# Shaping a nanobody against a fungal tautomerase-like protein

The starting design is a 112-residue nanobody modelled against a helical face of a tautomerase cis-CaaD-like domain-containing protein from Pleosporineae. The target sequence may represent just one domain.

Target: MPHYMVYHSCDISQQQYQAFASALTKLHCDLFSAPSAFVNITFLPSPSSSSTSTSSPTVHTFVGAHSHPTNFIHAHLRPRGPSNAPKLHTLVTTTMALWSEHIGTDSGRLDDVKALHNVFIFEDLVAGAEQGFVVPRAGGEGEWARENMGEFERREREGDEGMGRLVGELKAKMGE

Starting nanobody: EVQLVESGGGLVQAGGSLRLSCVASGITISDKVMAWYRQPPGNERDWVATIFEKVTFAADSVKGRFTVSRDNAKNTLYLQMNSLEPEDTATYYCWDGSGYIWGQGTLVTVSS

Predicted complex (target, then binder):
Amino acid sequence: MPHYMVYHSCDISQQQYQAFASALTKLHCDLFSAPSAFVNITFLPSPSSSSTSTSSPTVHTFVGAHSHPTNFIHAHLRPRGPSNAPKLHTLVTTTMALWSEHIGTDSGRLDDVKALHNVFIFEDLVAGAEQGFVVPRAGGEGEWARENMGEFERREREGDEGMGRLVGELKAKMGE
Amino acid sequence: EVQLVESGGGLVQAGGSLRLSCVASGITISDKVMAWYRQPPGNERDWVATIFEKVTFAADSVKGRFTVSRDNAKNTLYLQMNSLEPEDTATYYCWDGSGYIWGQGTLVTVSS
Repeated sequence: MPHYMVYHSCDISQQQYQAFASALTKLHCDLFSAPSAFVNITFLPSPSSSSTSTSSPTVHTFVGAHSHPTNFIHAHLRPRGPSNAPKLHTLVTTTMALWSEHIGTDSGRLDDVKALHNVFIFEDLVAGAEQGFVVPRAGGEGEWARENMGEFERREREGDEGMGRLVGELKAKMGE
Repeated sequence: EVQLVESGGGLVQAGGSLRLSCVASGITISDKVMAWYRQPPGNERDWVATIFEKVTFAADSVKGRFTVSRDNAKNTLYLQMNSLEPEDTATYYCWDGSGYIWGQGTLVTVSS
């Protein structure tokens, strides 16, 4: 259900995309018990302004009124209320550690082109649809899964491997 | 029922070391996000260190001095605290991020 938008000015390889996306998906699912098939991570590259071309870069970032290309993450989550603060703190700090493990550095410095300069969490996903299913409120995943299990299984039988992984994941959680 | 039980706290002189333990029951902690927090006297709980899969990291105030680890066979989380300072005096809590579960805490007092 969440959408992580990873804006980056540094070079990131396809292997790094996959490693970071996999780890961040698992982190989100561990913290919030979300189905992994409904965790969204989009990488949005922003070429460096140091290009030898005379054309301007397509993305411009300013920090403290000065031009600085940065890497940063916006995470859009379903609201869970104020008691959720330790989980959100853990999400922020662990995401920073995953960045340094898989992509760049842990310096936080503006002059480090591989640093993750900020991670901001927005609890603003108040409504949505994903893969043709209306997204439940946070905490409503159990009822939502029961209501939609027949359709998940039908799509699995029709060759949707992602639904097959989802069905297996949901049944394991329901058996706990 | 899920329980986290901390132990290993006590009185130690500045510059000393302690290892805290957190034994989990009712859950398996392998590959879960787990953390240590501390509450200094008269203050709020502060984050200390987190472990997730093979990644560990700590707050700047304890970085290089404290190391979080776990023993999956014993279902136990550890905090190795070295070069202790009086400012490290606090009740230390184990936290299971997935279940939102806290332990009862173990008191660490660092004397000058």

Residues are numbered sequentially along each chain, without an antibody numbering scheme. The nanobody's CDR2 lies across the target's Lys26, Leu27 and helical stretch from Thr93 to Glu101, while CDR3 sits near target Pro86 and Lys87. The binder's CDR1 residue Val33 meets target Leu31, and its framework residue Trp47 meets target His89.

All structures, and all gains or losses in binding, are computed rather than measured. Each step is compared with the current lead, the best design up to that point.

## Step 1: F52Y

Problem: Binder Phe52, in CDR2, rests against target Lys26, Leu27, Thr94 and Leu98. What does adding a hydroxyl do?

Solution: The variant is predicted to bind far more weakly and cannot be placed reliably. This largely nonpolar site may lack room or a partner for the hydroxyl.

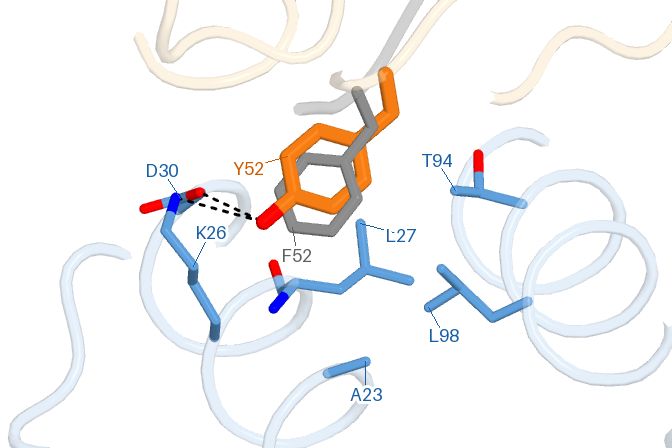
F52Y near target Lys26, Leu27, Thr94 and Leu98, with the old side chain gray, the new one orange and target residues blue. Dashes in these pictures mark polar contacts in a single prediction; a bond that most other predictions lack is treated as absent in the text.

## Step 2: S98W

Problem: In CDR3, binder Ser98 hydrogen-bonds through its backbone to target Lys87. How does tryptophan fare here?

Solution: It is predicted to bind worse. Trp98 reaches target Asp30 and binder Val33 gains target Leu27, but the hydrogen bond disappears, perhaps because the bulky ring displaces the loop.

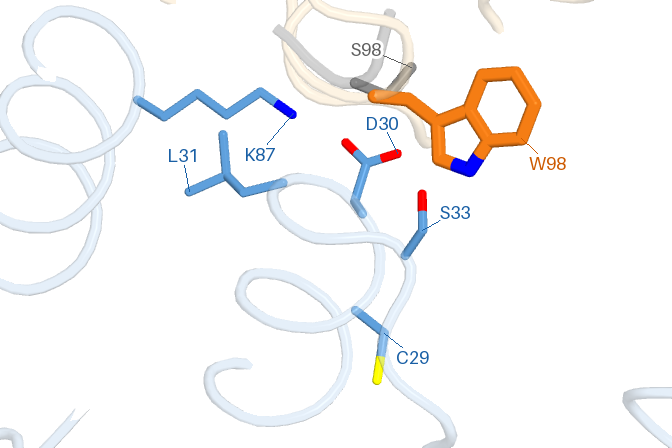
S98W with target Asp30, Leu31 and Lys87.

## Step 3: W95F

Problem: Binder Trp95, in CDR3, lies against target Pro86, Lys87 and Thr90. What happens with a smaller aromatic?

Solution: Weaker binding is predicted, and the pose becomes uncertain. Phenylalanine probably covers this surface less fully than the broad indole.

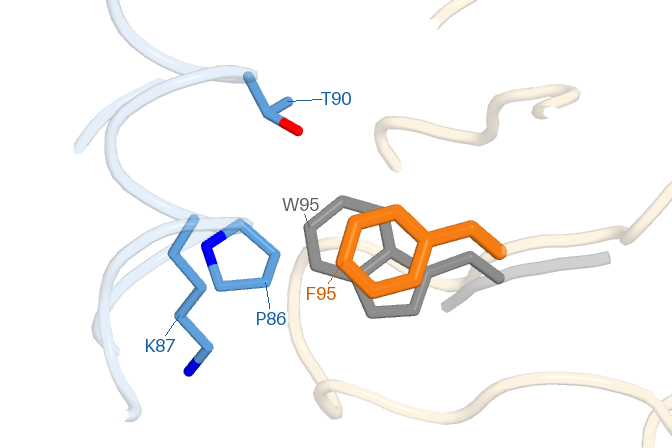
W95F with target Pro86, Lys87 and Thr90.

## Step 4: S98I

Problem: How does branched, nonpolar isoleucine compare with binder Ser98, whose backbone bonds to target Lys87?

Solution: The design is predicted to bind more weakly. Ile98 only grazes target Asp30 and Lys87. Binder Val33 gains target Leu27, but binder positions 97 and 98 both lose their backbone bonds to Lys87, suggesting that bulk disturbs the loop.

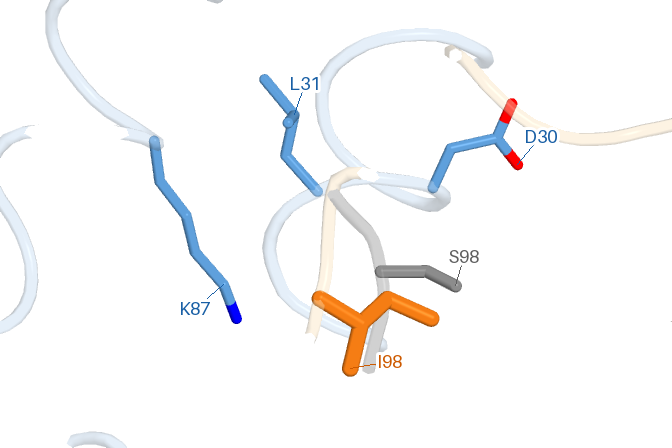
S98I with target Asp30, Leu31 and Lys87.

## Step 5: V55Y

Problem: Binder Val55, in CDR2, touches target Ala97 and Glu101. What does tyrosine's longer reach do?

Solution: The variant is predicted to bind worse. Tyr55 meets target Leu98 and Glu101 and hydrogen-bonds to target His102, while binder Tyr37 and Trp102 gain target Pro86. However, binder Phe52 loses target Leu98 and binder Phe57 loses target Thr93, so the ring may shift the whole interface.

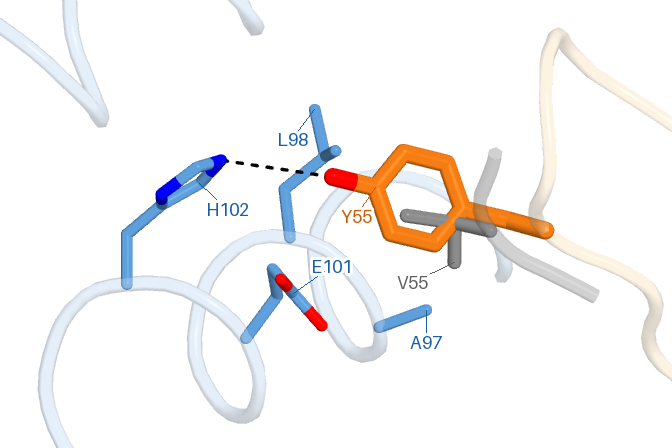
V55Y with target Ala97, Leu98, Glu101 and His102.

## Step 6: F52I

Problem: What if isoleucine replaces binder Phe52 against target Lys26, Leu27, Thr94 and Leu98?

Solution: Much weaker binding is predicted, with no dependable pose. Hydrophobicity alone seems insufficient without the flat ring.

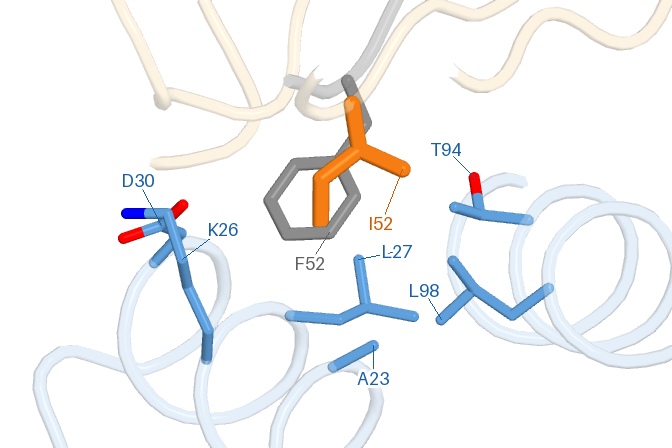
F52I with target Lys26, Leu27, Thr94 and Leu98.

## Step 7: E53D

Problem: Binder Glu53, in CDR2, leans on target Lys26. What does shortening the acid do?

Solution: Predicted binding is essentially unchanged, and the starting design remains the current lead. Asp53 forms a salt bridge with Lys26, so either acid appears to suit this positive neighbor.

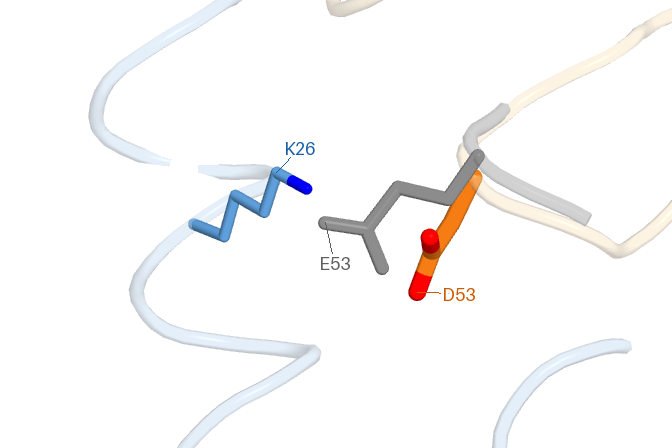
E53D with target Lys26.

## Step 8: S98G

Problem: Binder Ser98 bonds to target Lys87 through its backbone. What follows from removing its side chain?

Solution: The design is predicted to bind far more tightly and becomes the current lead. Gly98 keeps the bond, although binder Gly97 loses its own. Binder Val33 gains target Leu27 and Thr90, and binder Glu53 now forms a salt bridge with target Lys26. Glycine's small size and flexibility may let the binder settle more snugly.

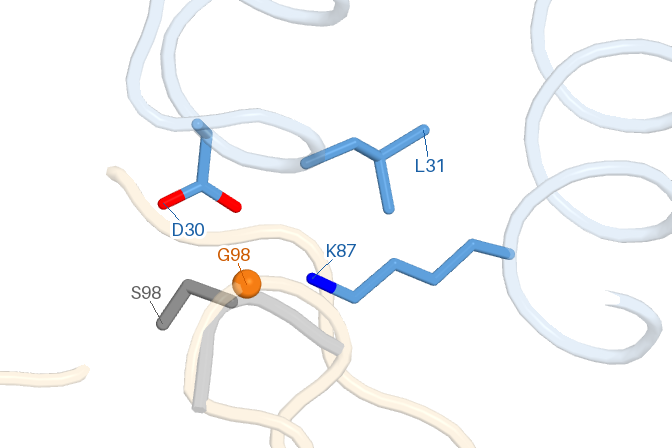
S98G with target Asp30, Leu31 and Lys87.

## Step 9: W95I

Problem: How does isoleucine perform in place of binder Trp95, which covers target Pro86, Lys87 and Thr90?

Solution: It is predicted to bind far worse. Ile95 makes no consistent target contact, and binder Tyr100 loses target Pro86. The large ring likely both bridges the gap and supports nearby residues.

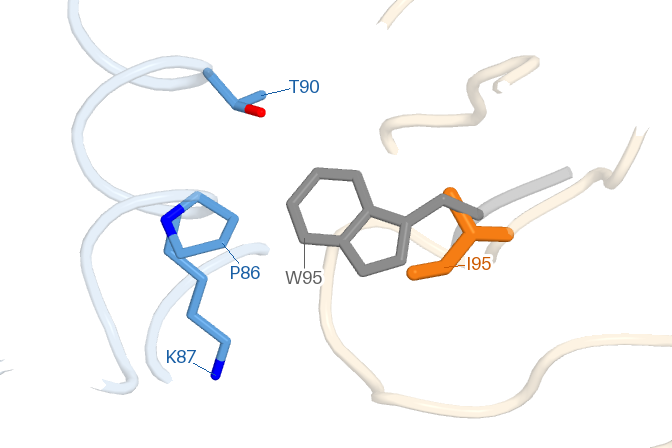
W95I with target Pro86, Lys87 and Thr90.

## Step 10: G97V

Problem: In the current lead, CDR3 residue Gly97 only brushes target Leu31 and Lys87. What does valine do here?

Solution: Tighter binding is predicted, and G97V joins S98G in the current lead. Val97 nestles against target Leu31, Lys87 and Thr90, while binder Trp95 gives up the latter two. The compact nonpolar group probably fills space that glycine leaves empty.

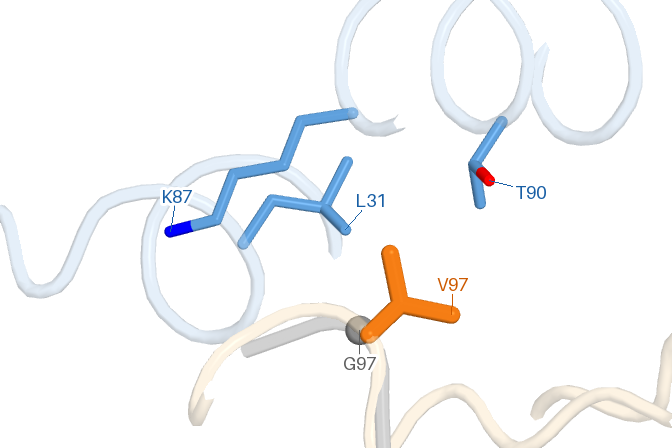
G97V with target Leu31, Lys87 and Thr90.

## Step 11: K54R

Problem: Binder Lys54, in CDR2, has only a glancing contact with target Glu101 in the current lead. Does arginine behave differently?

Solution: The variant is predicted to bind about equally well and is not kept. Arg54 is just as loosely engaged with Glu101, suggesting that the choice of base matters little.

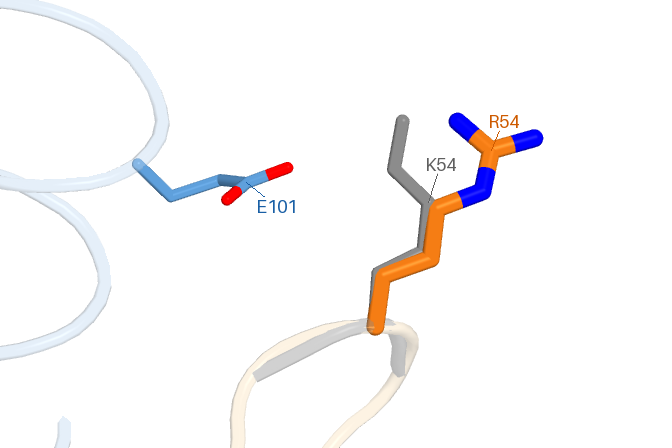
K54R with target Glu101.

## Step 12: K32Y

Problem: Binder Lys32, in CDR1, lies along target Asp30 and forms a salt bridge with it. What happens with tyrosine?

Solution: The design is predicted to bind much more weakly. Tyr32 still touches Asp30, and binder Asp31 gains a backbone hydrogen bond to target Lys26. Neither seems to make up for the lost charge pair.

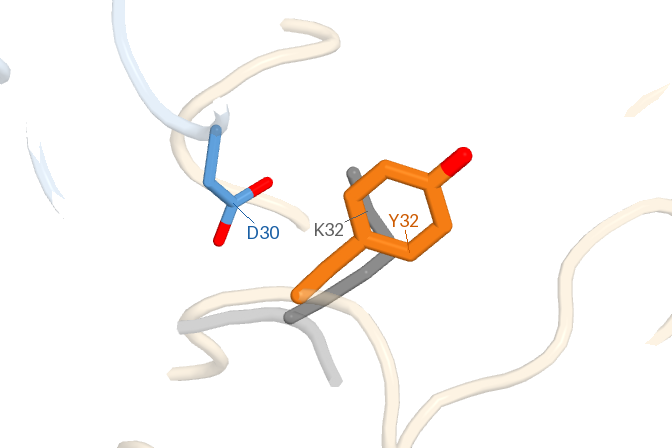
K32Y with target Asp30.

## Step 13: F52N

Problem: How does polar asparagine fare where binder Phe52 meets target Lys26, Leu27, Thr94 and Leu98?

Solution: It is predicted to bind far worse, leaving the pose unresolved. A small amide presumably offers these leucines too little nonpolar surface.

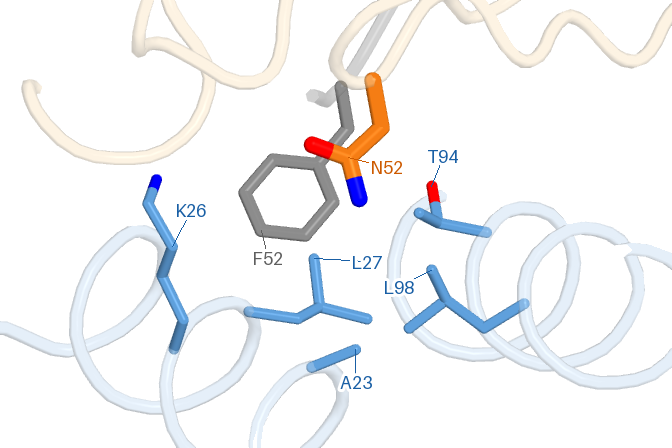
F52N with target Lys26, Leu27, Thr94 and Leu98.

## Step 14: E53K

Problem: Binder Glu53 now touches target Lys26 and forms a salt bridge with it. What does reversing the charge do?

Solution: Far weaker binding is predicted, and no trustworthy pose emerges. Repulsion between the lysines is a likely cause, consistent with aspartate being tolerated earlier.

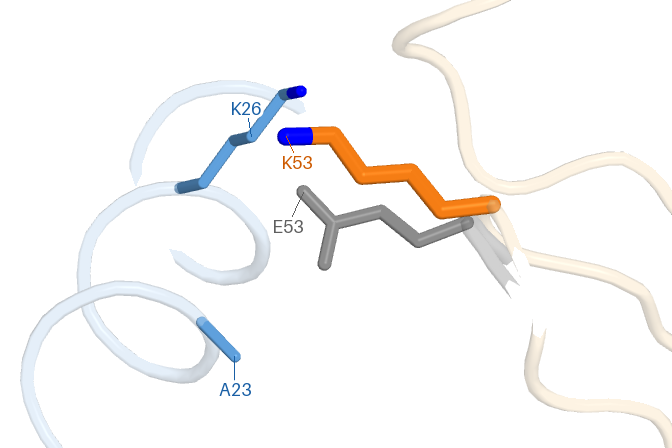
E53K laid onto the earlier design's pose, with target Ala23 and Lys26.

## Step 15: D31E

Problem: Binder Asp31, in CDR1, also forms a salt bridge with target Lys26. What does a longer acid do?

Solution: Predicted binding holds about level, so Asp31 stays. Glu31 loses the bridge and merely skims target Asp30. This charge pair may be dispensable, perhaps because binder Glu53 already serves Lys26.

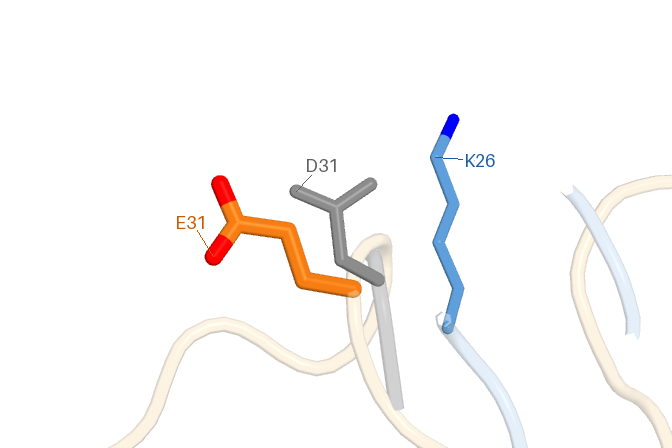
D31E with target Lys26.

## Step 16: F52V

Problem: Binder Phe52 spans target Lys26, Leu27, Thr94 and Leu98. How does compact valine compare?

Solution: The variant is predicted to bind far more weakly, with an uncertain placement. Together with the other substitutions here, this suggests a site closely matched to a plain phenyl ring.

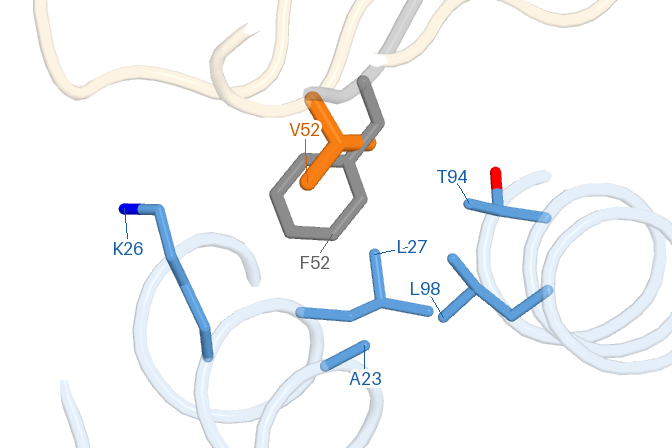
F52V with target Lys26, Leu27, Thr94 and Leu98.

## Step 17: F57A

Problem: Binder Phe57, in CDR2, rests on target Thr93, Thr94 and Ala97. What does trimming it to alanine do?

Solution: The design is predicted to bind better, and F57A enters the current lead. Ala57 retains only Thr93, but binder Trp47 now reaches that residue too, and binder Val33 gains target Asp30. The ring may have been holding the surfaces slightly apart.

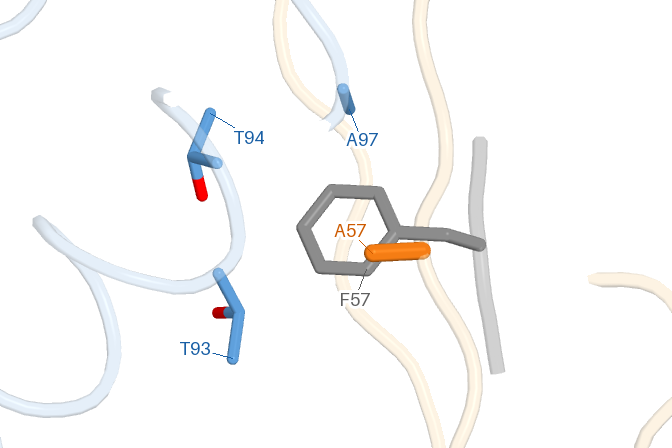
F57A with target Thr93, Thr94 and Ala97.

## Step 18: G98P

Problem: Binder Gly98 makes a backbone hydrogen bond to target Lys87. What is the effect of rigid proline?

Solution: It is predicted to bind worse. Pro98 keeps the bond and touches target Asp30 and Leu31, but binder Lys32 loses its packing against Asp30. As with tryptophan and isoleucine, added bulk may crowd this spot.

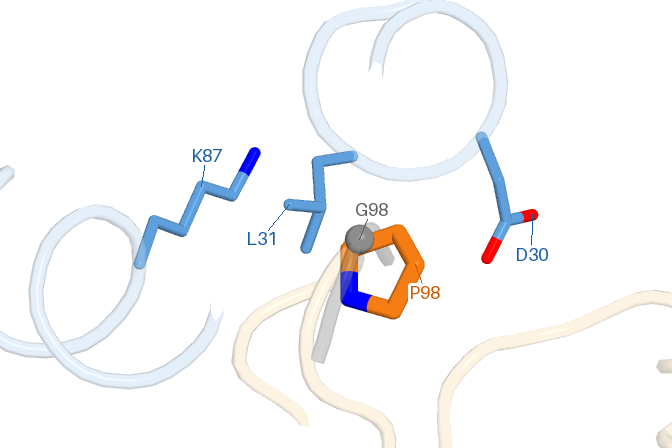
G98P with target Asp30, Leu31 and Lys87.

## The final design

The best design overall carries F57A/G97V/S98G. It has a confidently modelled interface and is predicted to bind far more tightly than the starting nanobody.

Final nanobody: EVQLVESGGGLVQAGGSLRLSCVASGITISDKVMAWYRQPPGNERDWVATIFEKVTAAADSVKGRFTVSRDNAKNTLYLQMNSLEPEDTATYYCWDVGGYIWGQGTLVTVSS

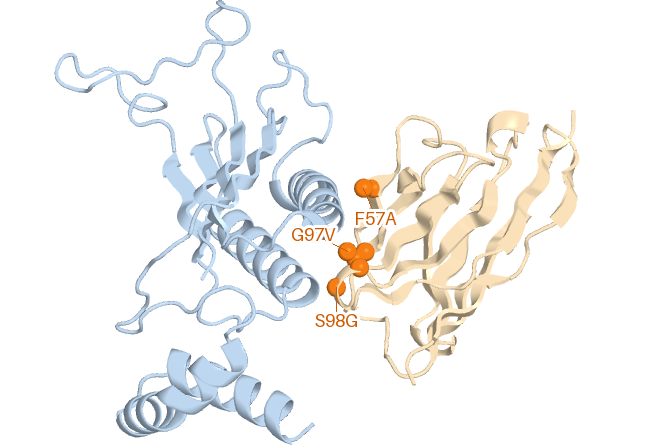
The final complex, with the target pale blue, the binder pale orange and side chains that differ from the start as orange spheres.

## What this target wants from a binder

The predictions favor two aromatic anchors on the binder: Phe52 against target Lys26, Leu27, Thr94 and Leu98, and Trp95 against target Pro86. Every replacement tried at either is predicted to weaken binding. They also favor complementary charges, with binder Lys32 facing target Asp30 and an acid at binder position 53 facing target Lys26. Swaps that preserve charge at binder positions 31 and 54 make little predicted difference.

Around these anchors, the models prefer small side chains on the binder. Val97 fits against target Leu31, Lys87 and Thr90, Gly98 offers its backbone to target Lys87, and Ala57 and Val55 sit along the target helix from Thr93 to Glu101. Binder Val33, Trp47 and Tyr100 complete the modelled interface, though no substitutions test them.

The predictions argue against bulk at binder positions 55, 57 and 98, a positive charge at 53, and loss of the positive charge at 32. Throughout, the fit of the whole interface appears to matter more than the extra contacts any one side chain can make.